Biochemist: The target is the Ser/Thr protein kinase RdoA from Nocardiopsis, possibly just one domain of it: MSLRLPKLDPLNGVAGYIRQASLDRPETAFLRARLDELRDDYARLRFALPLGPVHGDAHRKNIVRDCHGDPVVLDLERFSIGPREWDLVVAAVYQRVGWYTSAEYEAFTAAYEWDVRTWSGYETLAAVRELRMTAWLCARTGREPRLLPEARLRIASLKRPETPKHWQPGT

The starting design is a 65-residue minibinder: MPKRNFELETAADEALFEEILRALDEGRDDLAYMARLLKLLDRVPPKYAPDFVSYFRAFLAEKRQ

How does it sit?

Structural biologist: Mostly on its second and third helices. In helix 2, binder L31, A35 and L38 cover a patch around target F108 and Y112, while binder K39 and D42 form salt bridges with target E113 and R84. Helix 3 runs past target L5, P53 and F79. Every structure and binding effect here is a computational prediction, not a measurement.

Biochemist: What does L24Q do in the first round?

Structural biologist: Computed binding is about the same. In helix 1, leucine touches target F79; the polar glutamine meets target V73 instead, and the pose shifts. New contacts elsewhere may offset the loss. The start remains the parent sequence, the best design so far, on which each substitution is made.

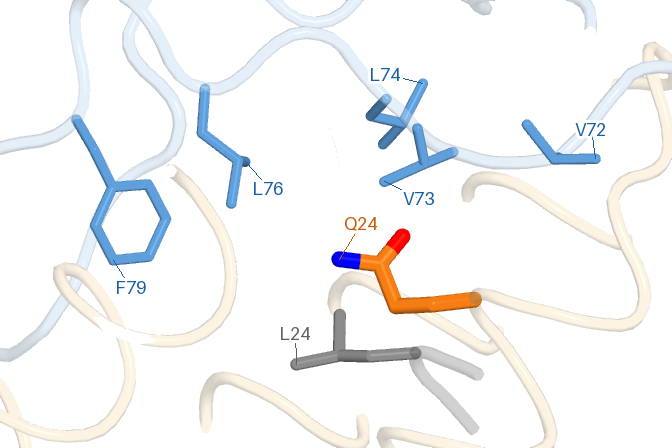
L24Q near target V73 and F79, with the old side chain gray, the new one orange and target residues blue. Throughout, dashed lines are the polar contacts of just the one model drawn; the text follows the consensus of the predictions, so the two can differ.

Biochemist: And K39F?

Structural biologist: It is computed to be unfavorable. This helix 2 position still lies against target Y112, but an uncharged ring cannot keep lysine's salt bridge with target E113, which is the likely cost.

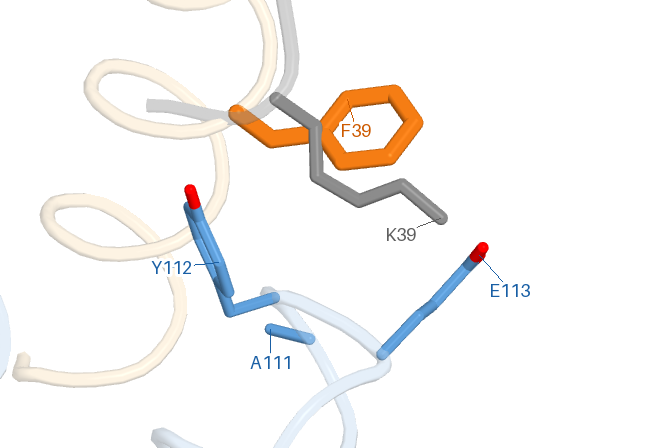
K39F beside target Y112 and E113.

Biochemist: What about D30Y?

Structural biologist: Computed binding goes down. The loop aspartate only grazes target R60, and tyrosine finds no lasting partner, so the contacts leave the drop unexplained.

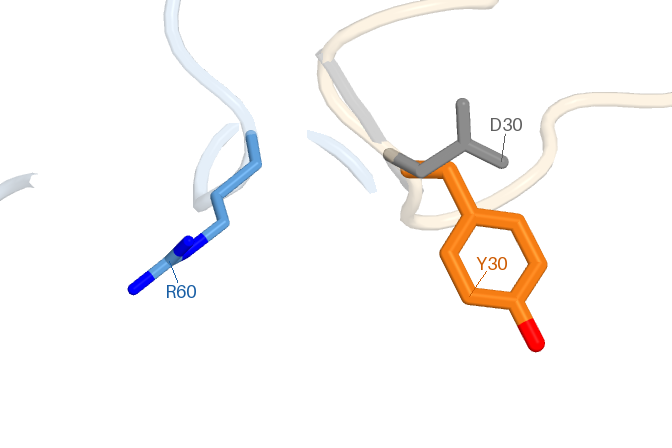
D30Y with target R60.

Biochemist: How do D42E and R57N fare together?

Structural biologist: Computed binding goes up, and both enter the parent sequence. In helix 2, the longer E42 keeps hydrogen bonds to target R84 and Y112 but loses the salt bridge. In helix 3, the shorter N57 gives up hydrogen bonds to the backbone of target E77 and F79. The gain may come from the shifted pose, which pairs binder D29 with target R60; neither substitution can be credited alone.

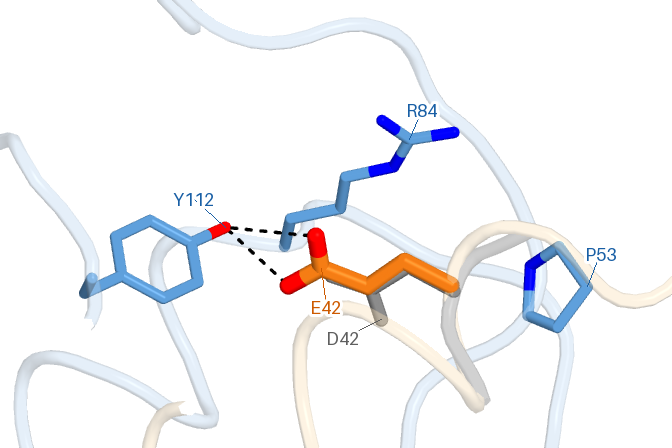
D42E near target R84 and Y112, with the old binder overlaid on the new pose.

Biochemist: Then P50N with N57V?

Structural biologist: The pair is computed to be strongly unfavorable. In helix 3, N50 trades proline's contact with target L3 for a hydrogen bond to the backbone of target L5, and V57 meets target L76. Binder D29 loses its bridge to target R60. That, or losing proline's rigidity, may contribute.

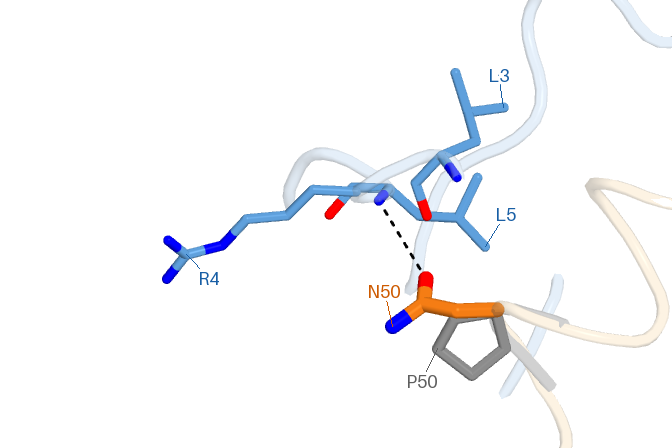
P50N near target L3 and L5, with the old binder overlaid on the new pose.

Biochemist: What happens with L41M and P50A?

Structural biologist: Computed binding falls. M41 in helix 2 keeps target F79 and adds P53, while position 50 moves from target L3 to L5. The pose shifts and binder D29 again parts from target R60, but the two substitutions' effects cannot be separated.

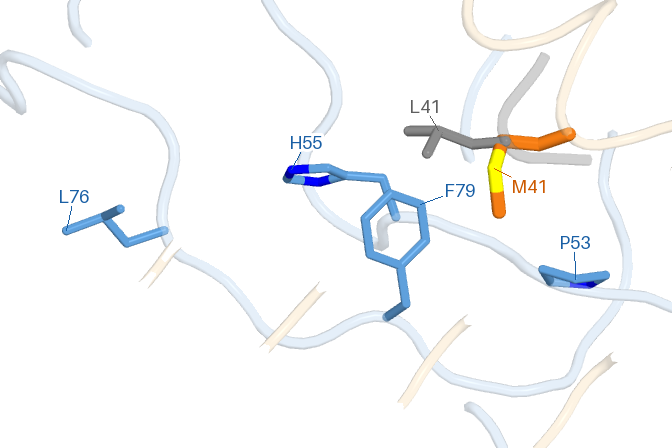
L41M near target P53 and F79.

Biochemist: And L31A?

Structural biologist: Computed binding holds level, so the parent sequence keeps leucine. In a shifted pose, alanine reaches the same target residues, Y100, E104 and F108, suggesting that this site does not need leucine's bulk.

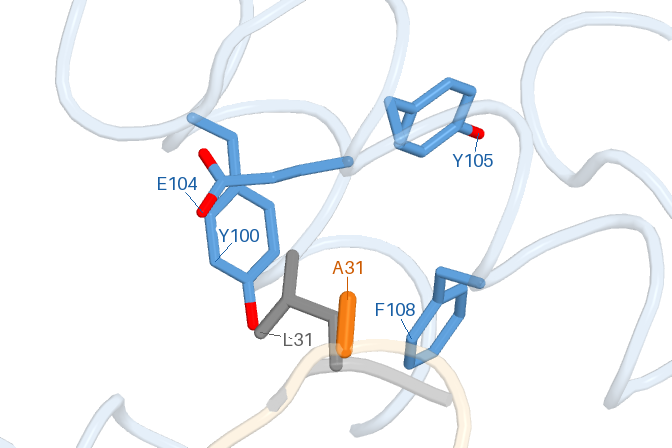
L31A among target Y100, E104 and F108.

Biochemist: What of K39R with V53M?

Structural biologist: They are computed to be neutral, and neither is kept. Arginine preserves the positive charge, the bridge to target E113 and a hydrogen bond to the backbone of target Y112. In helix 3, methionine covers target L76 and F79 just as valine does.

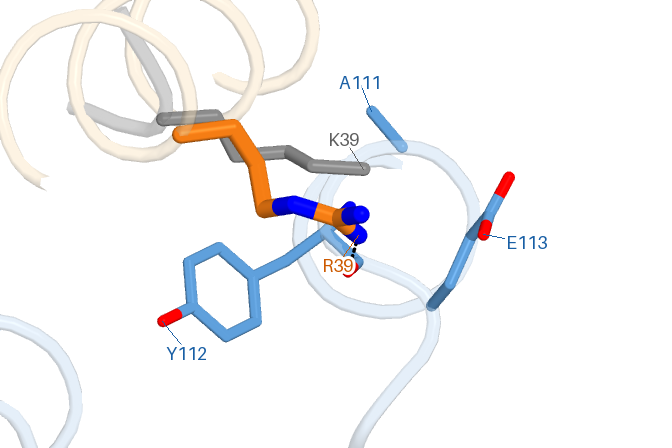
K39R beside target Y112 and E113.

Biochemist: How about K63L and Q65F?

Structural biologist: There is little change in computed binding, and the parent sequence stands. At the end of helix 3, position 63 swaps target V72 for P71. The binder's terminal residue makes no persistent contact as either glutamine or phenylalanine.

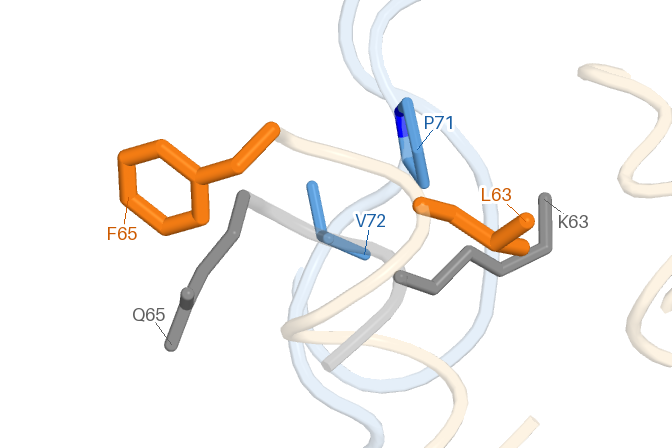
K63L and Q65F with target P71 and V72.

Biochemist: What does the round with D29Y and L31W give?

Structural biologist: Computed binding drops sharply. Loop residue 29 exchanges salt bridges with target R60 and R65 for contact with target I63. The large W31 reaches target H59, R60 and A91 but leaves E104, and the pose shifts. Lost charge pairing and crowding are both plausible causes.

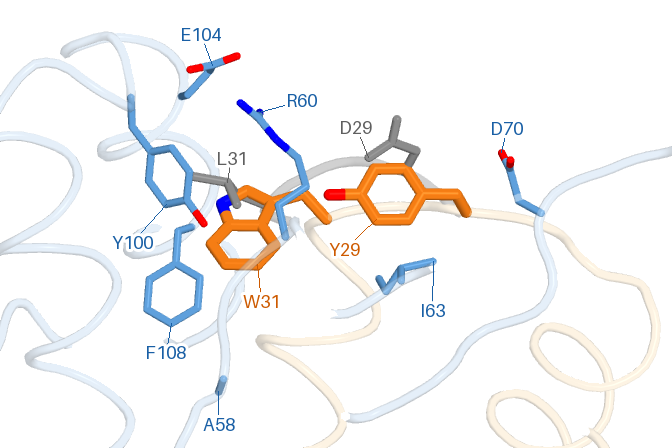
L31W and D29Y near target R60, I63, Y100 and F108.

Biochemist: And L31A with L38F?

Structural biologist: This is computed to be favorable, and both carry forward. In the middle of helix 2, F38 retains target A58, D87 and F108 and adds H55 and Y112, plausibly because a ring suits these aromatic neighbors. A31 keeps leucine's partners. Since L31A alone is neutral, phenylalanine appears to supply the gain, at least alongside alanine.

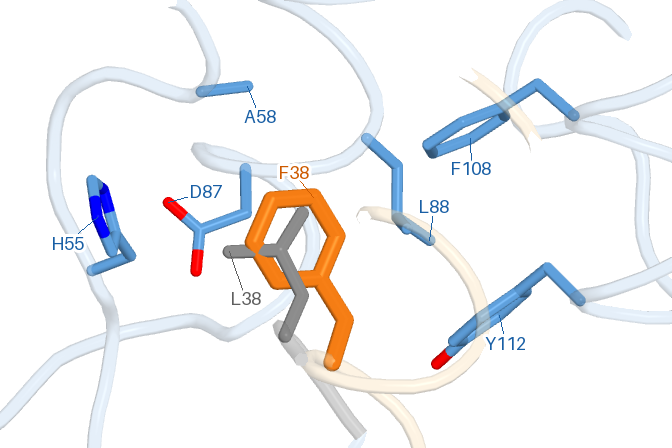
L38F among target H55, D87, F108 and Y112.

Biochemist: What does E42G do?

Structural biologist: Computed binding rises, and G42 joins the parent sequence. Glutamate rests against target R84 and Y112 and hydrogen-bonds to the tyrosine, whereas glycine only brushes R84. These losses do not explain a gain, though removing the side chain might let helix 2 settle more easily.

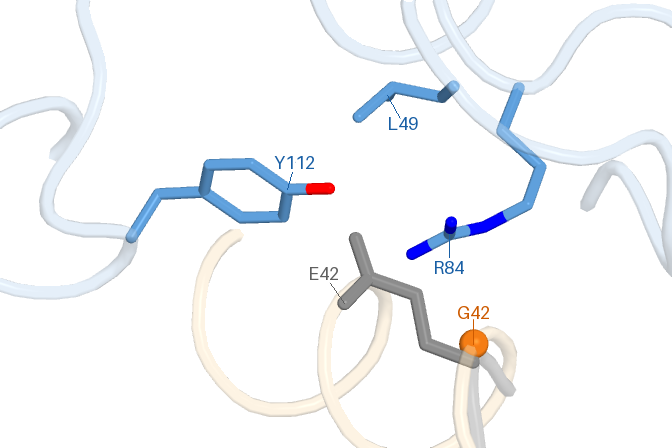
E42G near target R84 and Y112.

Biochemist: And K39Y?

Structural biologist: Computed binding declines. Like phenylalanine earlier, tyrosine stays against target Y112 but forfeits the bridge to target E113. Given that arginine is tolerated, positive charge seems to be what matters.

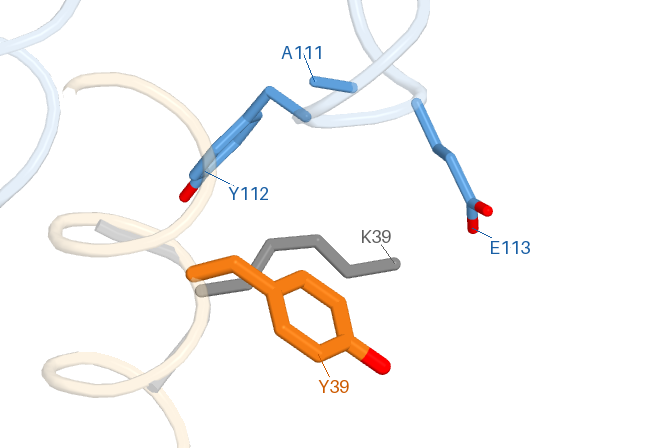
K39Y beside target Y112 and E113.

Biochemist: How do F38V and N57Q compare with the parent sequence?

Structural biologist: They are computed to be unfavorable. The small valine keeps target D87 and Y112 but loses H55 and F108. Binder N57 by now hydrogen-bonds to the backbone of target F79; the longer glutamine loses that bond and lies against target L76. Either loss could matter.

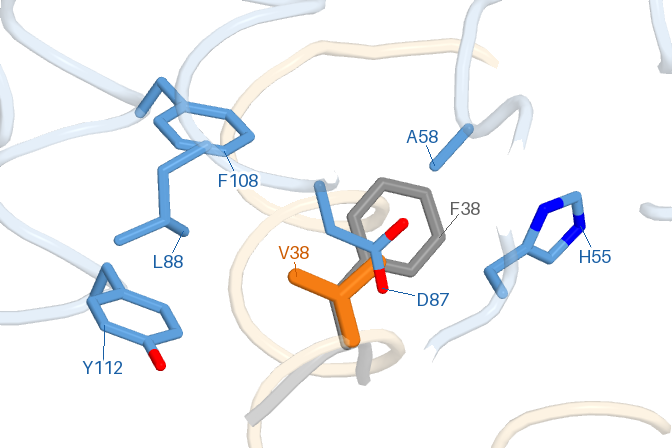
F38V near target H55, F108 and Y112, with the old binder overlaid on the new pose.

Biochemist: What about R36M with K39Y?

Structural biologist: Computed binding goes down steeply. Y39 again lacks the bridge to target E113, and M36, a turn earlier in helix 2, loses arginine's faint contact with target A111. The drop exceeds that for K39Y alone, so R36M seems to add a cost, perhaps through the shifted pose.

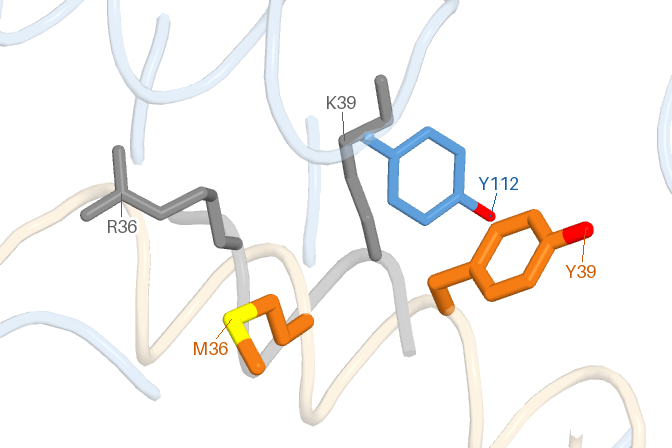
K39Y and R36M with target Y112, the old binder overlaid on the new pose.

Biochemist: And D29L?

Structural biologist: The substitution is computed to be unfavorable. In this parent sequence, aspartate only skims target H59 and Y100, so no salt bridge of its own is at stake. Leucine meets target P71 and the binder takes a different pose, possibly drawn into a poorer fit by the hydrophobic side chain.

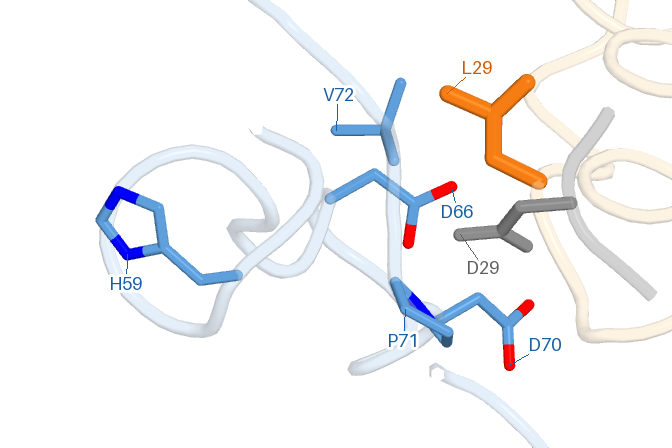
D29L with target H59 and P71.

Biochemist: What comes of A31Y with M34Q?

Structural biologist: Lower computed binding. Y31 keeps alanine's partners and adds target A91. In helix 2, M34 lies against target H55 and H59, whereas the polar Q34 makes only glancing contacts. Binder F38 and L41 also lose target H55, so added bulk, lost methionine packing or both may loosen this patch.

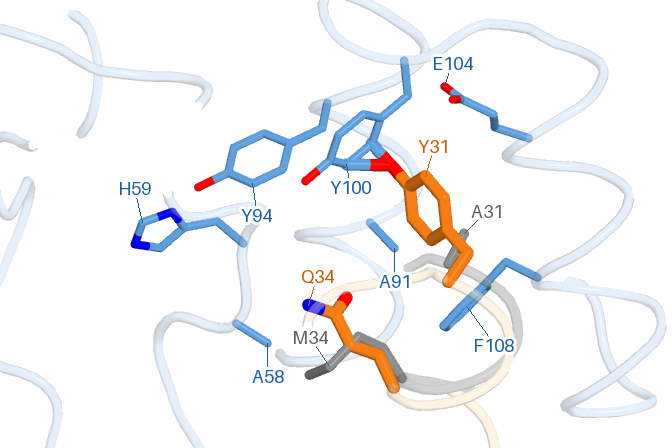
A31Y and M34Q near target H59, A91, Y100 and F108.

Biochemist: And F38K with V44F?

Structural biologist: That pair is computed to be highly unfavorable. K38 forms a salt bridge with target D57 and a hydrogen bond to the backbone of target D87, but loses target H55 and Y112. Burying a charge may cost more than those bonds return. Loop residue 44 touches target P53 either way, and its share is unclear.

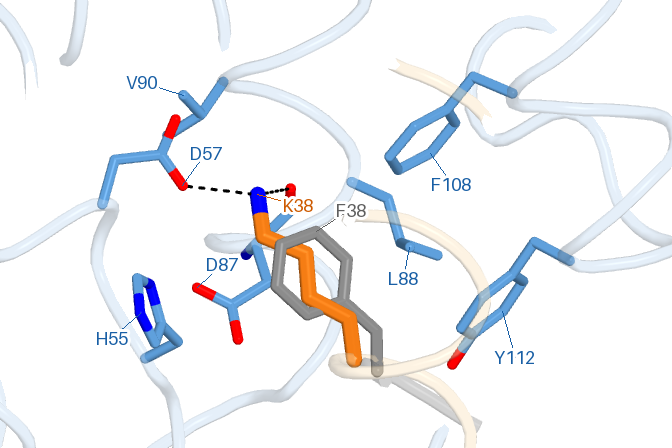
F38K among target H55, D57, D87 and F108.

Biochemist: What does A31L do?

Structural biologist: Computed binding goes down, so alanine stays. Both residues meet target Y100, E104 and F108, but with leucine the pose shifts, separating binder L24, A32 and L41 from target F79, A107 and P53, respectively. The two are interchangeable in the earlier background, so the preference probably depends on other positions, perhaps binder F38.

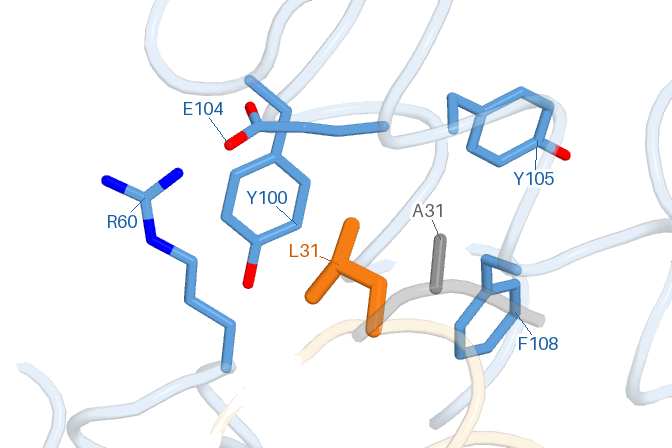
A31L among target Y100, E104 and F108.

Biochemist: Which variant ranks highest overall?

Structural biologist: The one carrying L31A, L38F, D42G and R57N relative to the start. Its computed binding is far better, and its interface is predicted with confidence: MPKRNFELETAADEALFEEILRALDEGRDDAAYMARLFKLLGRVPPKYAPDFVSYFNAFLAEKRQ

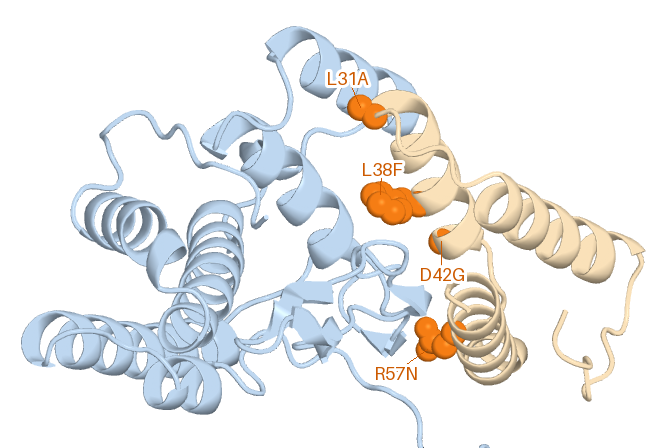
The final complex, with the target pale blue, the binder pale orange and side chains that differ from the start as orange spheres.

Biochemist: So what does this target want from a binder?

Structural biologist: The predictions favor two largely hydrophobic contact patches. In one, binder L41, V44, V53, F56 and L60 cover the surface around target P53 and F79, with binder N57 hydrogen-bonding to the target backbone. In the other, helix 2 sets an aromatic F38 among target H55, F108 and Y112, supported by binder M34 and A35. Alongside that ring, they favor alanine at binder position 31, glycine at 42 and a positive charge at 39 facing target E113.

They disfavor aromatic residues at binder position 39, leucine at 29 and tyrosine at 30. With less certainty, because these come only in pairs, they also argue against large rings at 31, valine or lysine at 38, and replacing binder P50.